# Fitting a minibinder to RPABC3

A surface built largely of β-strands poses a mixed chemical problem. Its exposed backbone groups need hydrogen-bond partners, its nonpolar patches need cover, and the charged side chains around them need either water or an opposite charge. Here the surface belongs to RPABC3 from Blastocladiales, a subunit shared by DNA-directed RNA polymerases I, II and III. Nothing has been assayed: all structures and effects on binding are a model's predictions.

Target sequence: MSRGDTYLFNDLFTIADVDKDGQRFDRVSRLTATSANYNADLILDFNNELYPLKAGDKVTLMLTTSLALNGNAATASVSDSWRDKLPSDPRDLSDEYDYVCHGKCYKMEDEGSSQVSVYISFGGLLLRLKAEFKDLAAFTKGENVYLLMRK

Starting binder, 63 residues: EKFYIEPVDENYVNLEDLLDLEDYELRAYRDDVDDDGDEIVYVLYINKKDGTIIEDSYRIYRR

Structure prediction before any mutation:
């Protein structure tokens, strides 16, 4: 798959733990997960009340810079705010997923052994994705990022 | 039901001040509603090393 399709990362993740040290809050949980195809390690803060996930669940997870389908800018013709999106508007990626977050990549960190960590904040819901550098090379610090999940 | 989450103010938190995710204890704790009726959740972090508290917030849309 070409890097030019706005995907930063896309894989199936298996949830290993949710709130490993015990649940502390009812609106936000921290999960750990591993990817099926890239041996990537994920830590993610998510709204467990809205989108319940538990250990053993499998979730499709995409990180991308654009919601446009197939990179088509015409699908964003009405508004760049999801609040103002109408059912009659052209479809985008958010129509195909159940849990969508918009945020910003705030740090990339060398982990040694050809691994890197990418850090993203979605209004305070934090993500770390750790994998081989070659699999995370598309991420750029300061870049806006969408997280999309579905089961 | 579909959910969309975005930051209330994308410039509110100075992202250069955020440390590694593992240094923060997550405390997201307060619900609110903005002037347009949209749900807001405030997320509180405590830095486990020095006790510094950082707050951020996200808005929820439903469809």
């Amino acid at each position: 798959m070409s890097r030019g399709d706005t995907y930063l990362f896309n894989d199936l993740f298996t949830i290993a733990d949710v709130d490993k040290d015990g649940q502390r809050f009812d609106r936000v949980s921290r999960l750990t997960a591993t990817s099926a195809n890239y041996n990537a390690d994920l830590i993610l803060d998510f709204n467990n009340e809205l989108y319940p996930l538990k250990a053993g669940d499998k979730v499709t997870l995409m990180l991308t810079t654009s919601l446009a389908l197939n990179g088509n800018a015409a699908t964003a013709s009405v508004s760049d705010s999801w609040r103002d999106k109408l059912p009659s508007d052209p479809r985008d990626l958010s129509d195909e997923y159940d849990y969508v977050c918009h945020g910003k990549c705030y740090k990339m960190e060398d982990e040694g052994s050809s691994q890197v960590s990418v850090y993203i904040s979605f209004g305070g819901l934090l993500l770390r994705l750790k994998a081989e550098f070659k699999d995370l090379a598309a991420f750029t610090k300061g870049e806006n990022v969408y997280l999309l999940m579905r089961k | 039901e579909k959910f969309y989450i975005e930051p209330v103010d994308e410039n509110y938190v100075n992202l250069e001040d955020l440390l590694d995710l593992e240094d923060y204890e997550l405390r997201a704790y307060r619900d609110d509603v903005d002037d347009d009726g949209d749900e807001i959740v405030y997320v509180l972090y405590i830095n486990k090393k020095d006790g510094t508290i950082i707050e951020d917030s996200y808005r929820i849309y439903r469809r």

The binder's first strand pairs with the target's backbone from Asp98 to His102. A long binder loop crosses the target's Tyr106, Tyr119 and Leu126, while the second strand lies near the target's Phe25 and Val28. The third and fourth strands meet the target's turn at Gly123 and Gly124, and the binder's tail reaches the target's Trp82.

Each variant is made from the parent, the best design so far, and compared with it.

## The glycine turn and the surrounding surface

Histidine in place of Asp56 and serine in place of Tyr58: predicted binding deteriorates sharply versus the parent. On the binder's fourth strand, Asp56 hydrogen-bonds to the backbone of target Gly124, while Tyr58 bonds to target Asn47 and rests against Gly123 and Leu125. Histidine stays on the turn without making the bond, and serine only grazes it. The binder's Ser57 also loses its backbone pairing with target Gly123. Either mutation could be responsible.

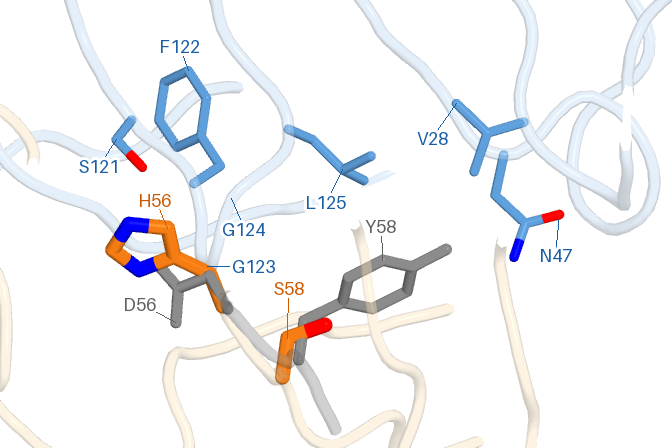
Histidine in place of Asp56 and serine in place of Tyr58 near target Asn47, Gly123, Gly124 and Leu125, with old side chains gray, new ones orange and target residues blue. These views use one predicted model apiece and draw its polar contacts as dashes; a bond that most other predictions lack is treated as absent in the text.

With the parent as the baseline, alanine in place of Glu22 keeps predicted affinity about where it is. This loop glutamate only brushes target Arg30 and Ile43, and alanine makes no lasting contact. There is probably little to lose, and the parent stays.

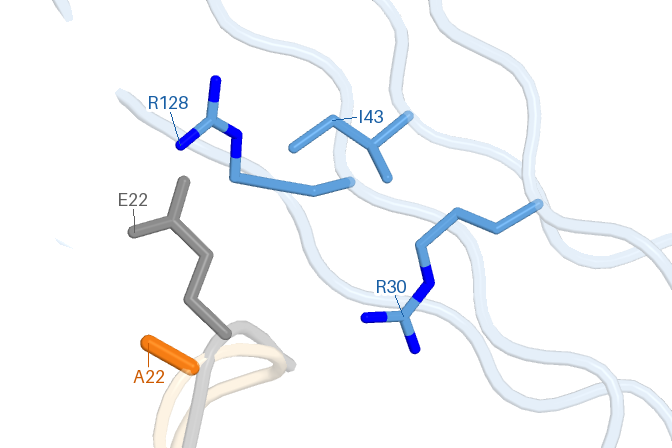
Alanine in place of Glu22, with target Arg30, Ile43 and Arg128.

If we introduce leucine in place of Asp31, we see steady binding in the model. The second-strand aspartate forms a salt bridge with target Arg27, whereas leucine simply lies against it. Exposed charge pairs compete with water, which may explain why this one is dispensable. The mutation is not kept.

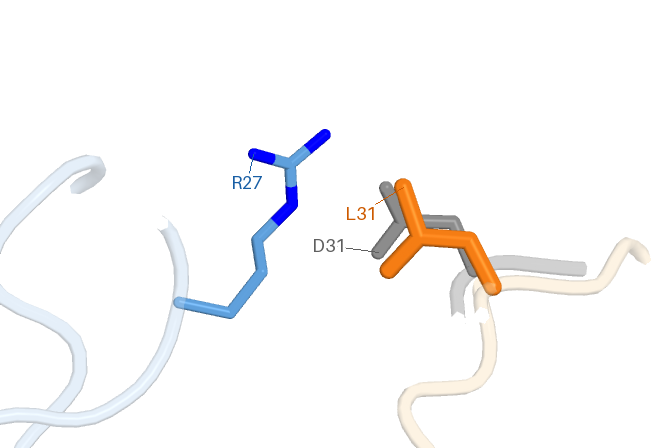
Leucine in place of Asp31, beside target Arg27.

The binder is altered by threonine in place of Leu18, and its predicted grip stays much as it was. The loop leucine leans on target Tyr106, while the shorter, more polar threonine just reaches Lys107. That nonpolar contact seems to contribute little, and the parent is unchanged.

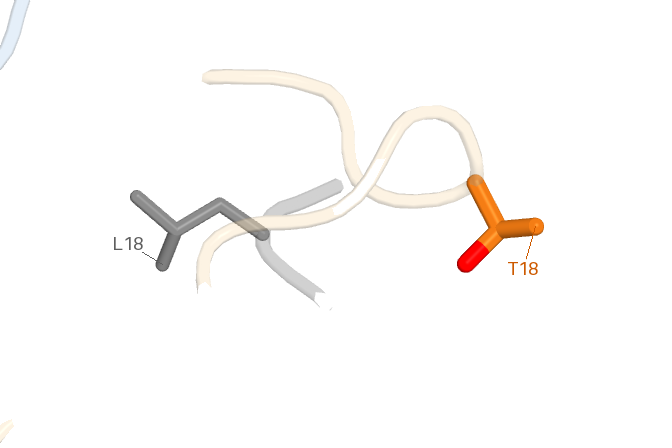
Threonine in place of Leu18, with the old binder laid onto the new pose and no target residue near enough to draw.

The next change is leucine in place of Val43 with alanine in place of Ile60, and the computed hold is neither tighter nor looser. On the third strand, leucine meets target Gly124 as valine does. On the fourth, alanine gives up most of isoleucine's contact with target Leu50. Both sites appear to have some latitude, and neither mutation is kept.

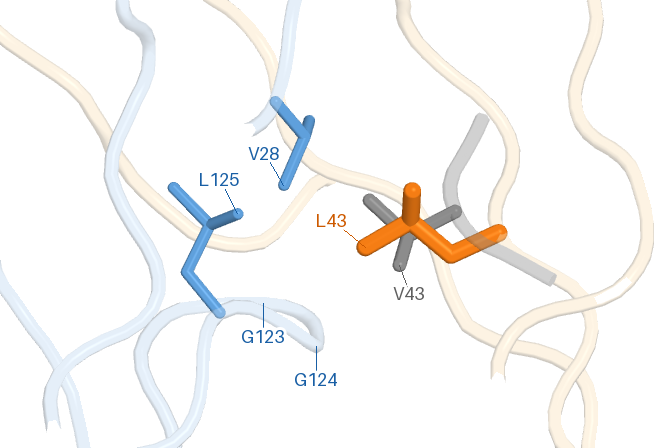
Leucine in place of Val43, near target Val28, Gly123, Gly124 and Leu125.

## The hydrophobic patch and the flanking strands

With histidine in place of Tyr4 and valine in place of Leu21, predicted binding stays level. Histidine preserves the first strand's packing on target Trp82 and Val100, loses Tyr146 and adds a hydrogen bond to Trp82. The binder's Leu21 sits in a patch formed by target Ile43, Tyr119, Leu126, Leu127 and the arms of Arg30 and Arg128. Valine covers less of it, but the backbone at binder positions 21 and 24 now bonds to target Arg30, and at 19 to target Tyr106. Gains and losses may cancel, and the parent stays.

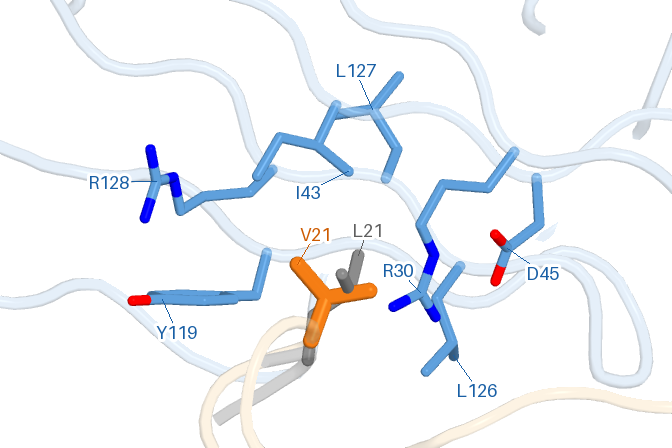
Valine in place of Leu21, among target Arg30, Ile43, Tyr119, Leu126 and Arg128.

Isoleucine in place of both Leu21 and Leu26: predicted binding improves over the parent. The backbone bonds seen with valine appear again, but Ile21 retains more of the patch, including target Leu127. On the second strand, Ile26 still packs against target Val28 and Asp45 and adds a backbone bond to target Arg24. Branching close to the backbone may favor a useful local shape while preserving nonpolar bulk, though the credit cannot be divided. This variant becomes the parent.

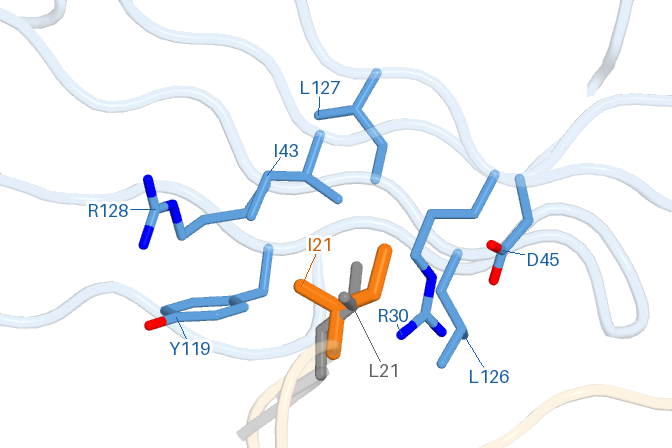
Isoleucine in place of Leu21, among target Arg30, Ile43, Leu126, Leu127 and Arg128.

Against this new baseline, tyrosine in place of Ile26 with leucine in place of Arg63 lowers predicted affinity. Tyrosine extends to target Arg30, but the backbone bond to target Arg24 disappears. At the binder's tail, leucine gives up arginine's salt bridge to target Asp95 and its packing on Trp82. The cost could come from either site, and both mutations are dropped.

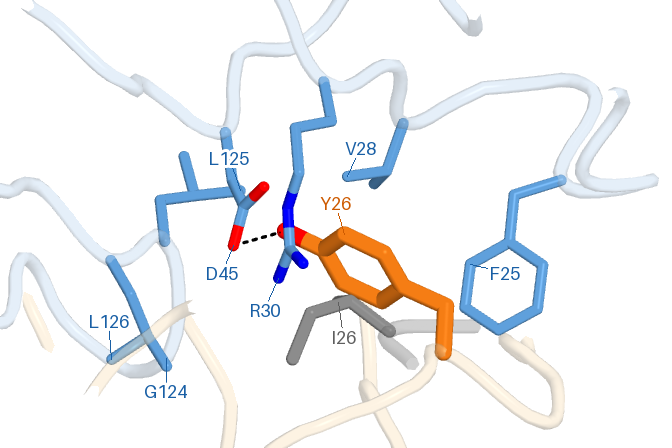
Tyrosine in place of Ile26, near target Val28, Arg30 and Asp45.

If we introduce leucine in place of Lys2 and glycine in place of Ile26, the model gives looser binding. The first-strand lysine pairs with target Asp98 and bonds to the backbone of Asp95 and Tyr97. Leucine finds packing on target Trp82 and Ser94 but cannot replace those polar links. Glycine, having no side chain, abandons target Val28 and Asp45. Both losses plausibly matter, and the parent stays.

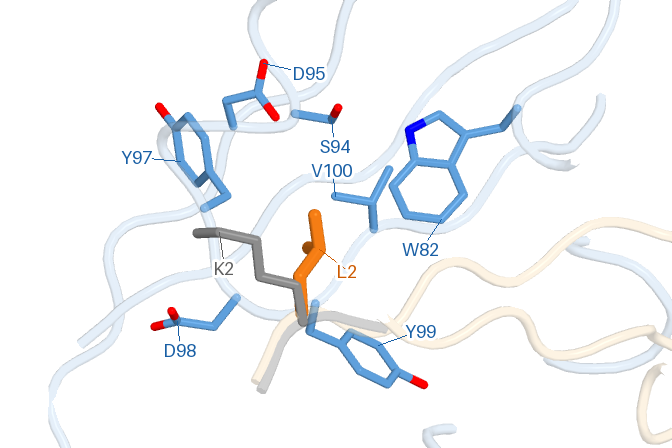
Leucine in place of Lys2, near target Trp82, Ser94, Asp95, Tyr97 and Asp98.

The binder is altered by valine in place of Phe3 and histidine in place of Arg63, leaving its predicted grip about the same. Valine suits a strand, and it maintains both the backbone pairing with target Asp98 and Val100 and the contact with Leu50. Histidine loses the bridge to target Asp95, yet still lies on Trp82 and bonds to its backbone. That bridge therefore looks replaceable. Neither mutation is kept.

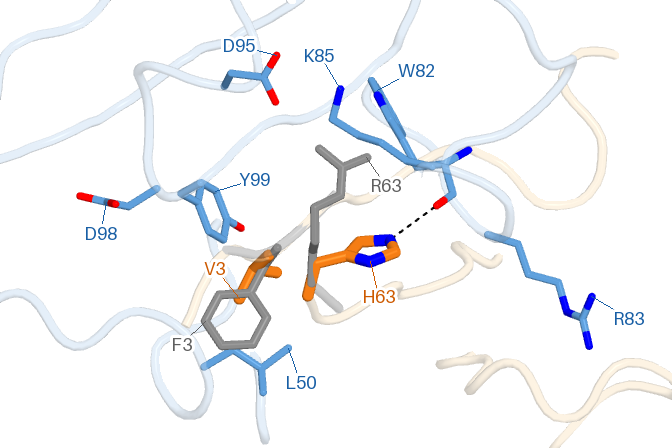
Valine in place of Phe3 and histidine in place of Arg63, with target Leu50, Trp82, Asp95 and Asp98.

## Around the target's Asn47 and Leu125

The change here is tryptophan in place of Tyr58, and the computed hold is much looser. The larger ring still touches target Gly123 and Leu125 and reaches Val28, but the hydrogen bond to Asn47 is gone. Serine lacks that bond too, suggesting that the site needs a ring of tyrosine's shape with a well-placed hydroxyl. The parent keeps Tyr58.

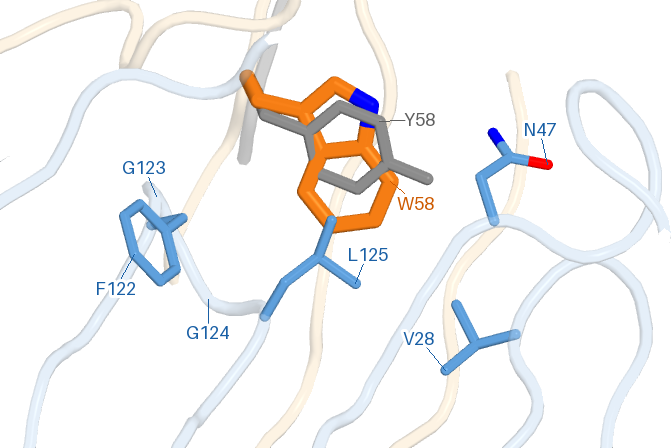
Tryptophan in place of Tyr58, near target Val28, Asn47, Gly123 and Leu125.

With leucine in place of Ile5, predicted binding stays level. Leucine loses touch with target Leu125 but keeps Tyr99 and Cys101, along with the backbone pairing to Val100 and His102. Strand pairing probably matters more here than the exact branching, and the parent stays.

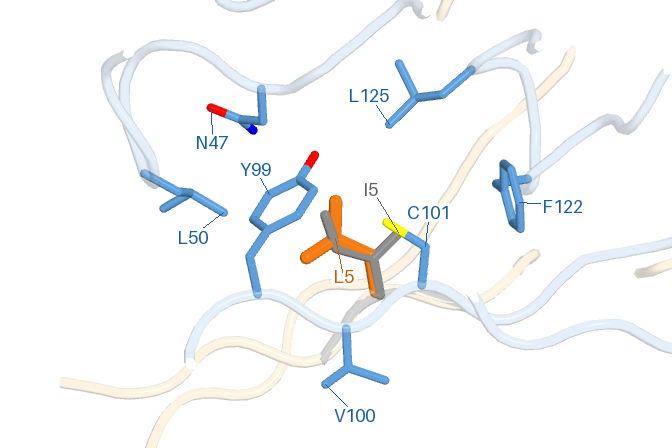
Leucine in place of Ile5, near target Tyr99, Val100, Cys101 and Leu125.

## The long loop and the interface margins

Leucine in place of both Ile21 and Ile60: predicted binding deteriorates greatly versus the parent. Leu21 covers the patch and regains target Tyr119, while Leu60 still meets target Leu50, so local contacts do not explain the drop. Nearby, however, binder Leu19 loses its backbone bond to target Tyr106, and binder Asp20 its salt bridge to target Lys107. A shifted loop is a plausible cause, although position 60 cannot be cleared. Both mutations are dropped.

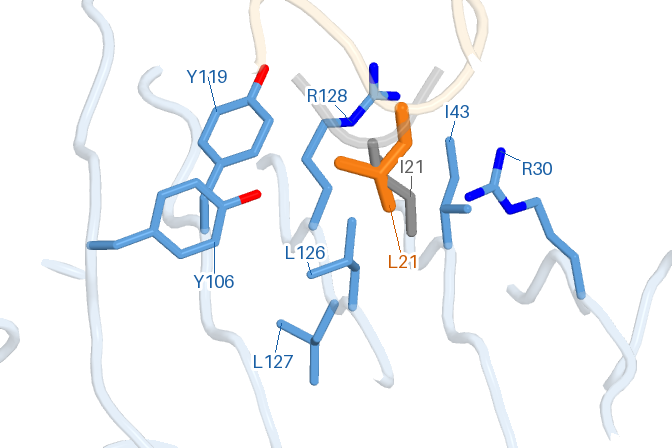
Leucine in place of Ile21, among target Arg30, Ile43, Tyr106, Tyr119 and Leu126.

Relative to the parent, proline in place of Asp20 raises predicted affinity. The loop aspartate pairs with target Lys107 and bonds to Tyr119, but also sits near the like charge of Glu109. Proline removes that repulsion and packs against target Lys107 and Tyr119. The binder's Glu22 now bonds to Tyr119, and its Ile21 extends to target Leu44 and Asp45. Proline's ring may also hold the loop in a suitable shape. This variant becomes the parent.

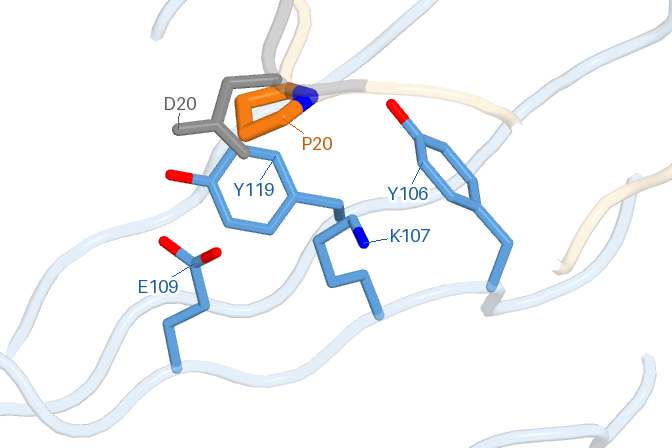
Proline in place of Asp20, beside target Lys107, Glu109 and Tyr119.

If we introduce serine in place of Tyr4 and leucine in place of Arg63, we see much looser predicted binding. Serine still touches target Trp82 and Val100 but loses Tyr146, and leucine loses the bridge to target Asp95. The first strand also frays: binder Lys2 trades its bridge to target Asp98 for one to Asp95, and binder Phe3 loses its backbone pairing with Asp98. Histidine is tolerated at each mutated site in other variants, so flat side chains may suit the area around Trp82. Neither mutation is isolated, and neither is kept.

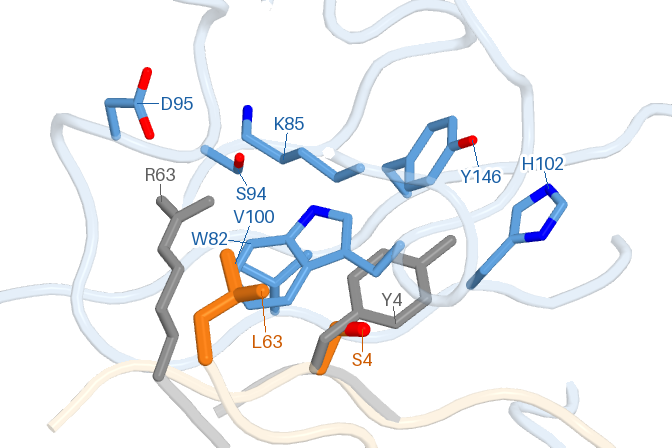
Serine in place of Tyr4 and leucine in place of Arg63, with target Trp82, Lys85, Asp95, Val100 and Tyr146.

The binder is altered by valine in place of Ile26 and lysine in place of Tyr29, and its predicted grip is essentially unchanged. Valine maintains the second strand's contact with target Val28. Lysine leaves the target's Phe25 and Arg27, where tyrosine rests. A compact branched residue seems sufficient at 26, and the ring at 29 looks optional. The parent stays.

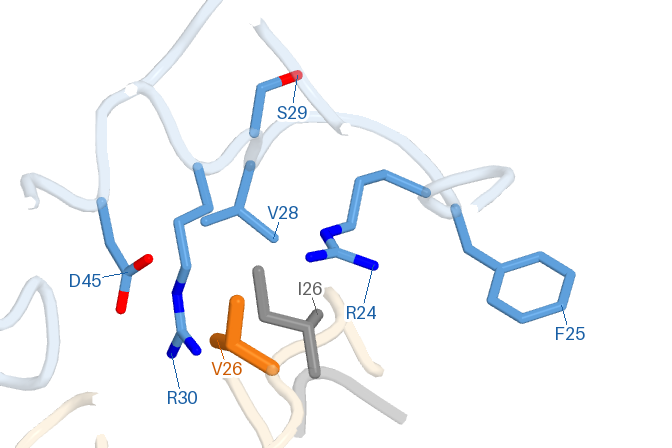
Valine in place of Ile26, near target Phe25, Val28, Ser29 and Asp45.

The next change is aspartate in place of Glu10 with phenylalanine in place of Leu19, and the computed hold is far looser. Either acid at loop position 10 only skims target Lys104. Phenylalanine spreads over target Lys107, Glu109 and Tyr119, while the backbone bond to Tyr106 passes from binder position 19 to 18 and binder Pro20 loses target Lys107. The ring may be displacing the loop, though its effect is not isolated. Both mutations are dropped.

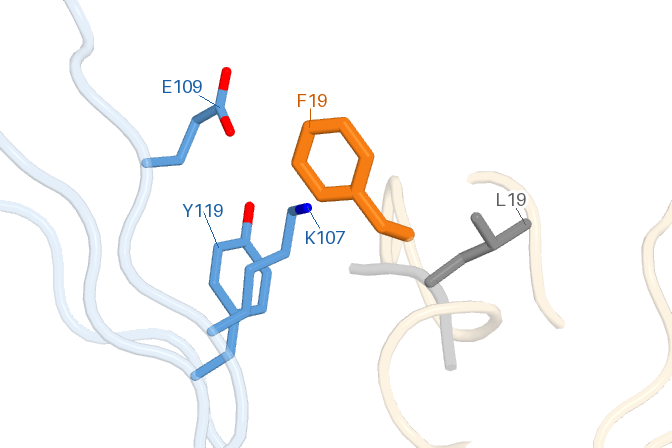
Phenylalanine in place of Leu19, beside target Lys107, Glu109 and Tyr119.

## The backbone of the target's Gly124

With phenylalanine in place of Asp56, predicted binding falls. The ring touches target Gly124 but loses Gly123 and cannot make aspartate's hydrogen bond to the Gly124 backbone. Histidine also fails to make it, so the exposed turn seems to prefer a small polar partner. The parent keeps Asp56.

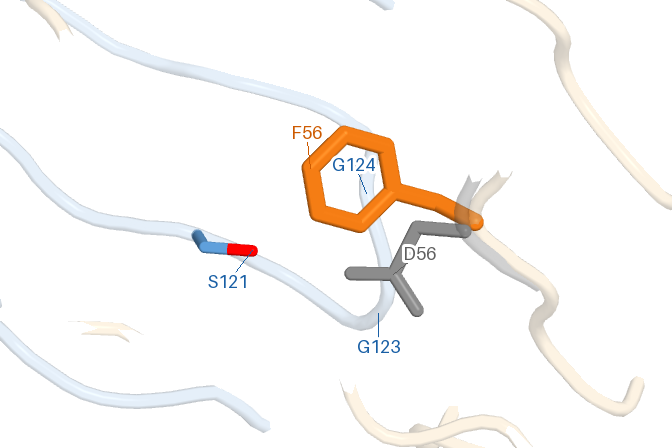
Phenylalanine in place of Asp56, near target Ser121, Gly123 and Gly124.

## What the target wants

The best design carries proline in place of Asp20 and isoleucine in place of both Leu21 and Leu26. Its modelled interface is confident, and it is predicted to bind far better than the starting design.

Final sequence: EKFYIEPVDENYVNLEDLLPIEDYEIRAYRDDVDDDGDEIVYVLYINKKDGTIIEDSYRIYRR

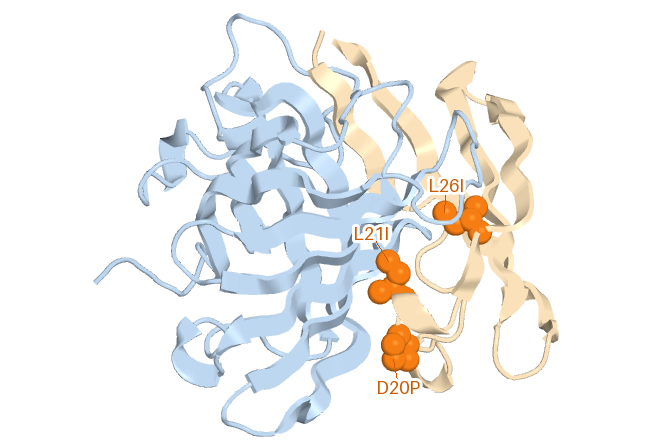
The whole final complex, with the target pale blue, the binder pale orange and side chains that differ from the start as orange spheres.

The predictions favor an intact pairing between the binder's first strand and the target's Asp98 to His102, with some freedom among nonpolar side chains at binder positions 3 and 5. On less direct evidence, they favor lysine at 2, a ring at 4, and arginine or histidine at 63.

In the binder's loop, they favor proline at 20 against target Lys107 and Tyr119, and isoleucine at 21 on the patch around target Ile43 and Leu126. Isoleucine or valine suits position 26, beside target Val28. At the glycine turn, they favor Asp56 bonding to the target's Gly124 backbone and Tyr58 bonding to its Asn47. Binder positions 18, 22, 29, 31 and 43 tolerate the substitutions tried.

The clearest things to avoid are phenylalanine at 56 and tryptophan at 58. Phenylalanine at 19, leucine at 21 or 63, serine at 4, and glycine or tyrosine at 26 are suspect only as members of paired mutations. Across this surface, the predictions favor side chains that fit while preserving hydrogen bonds and the loop's position, and they do not reward added bulk.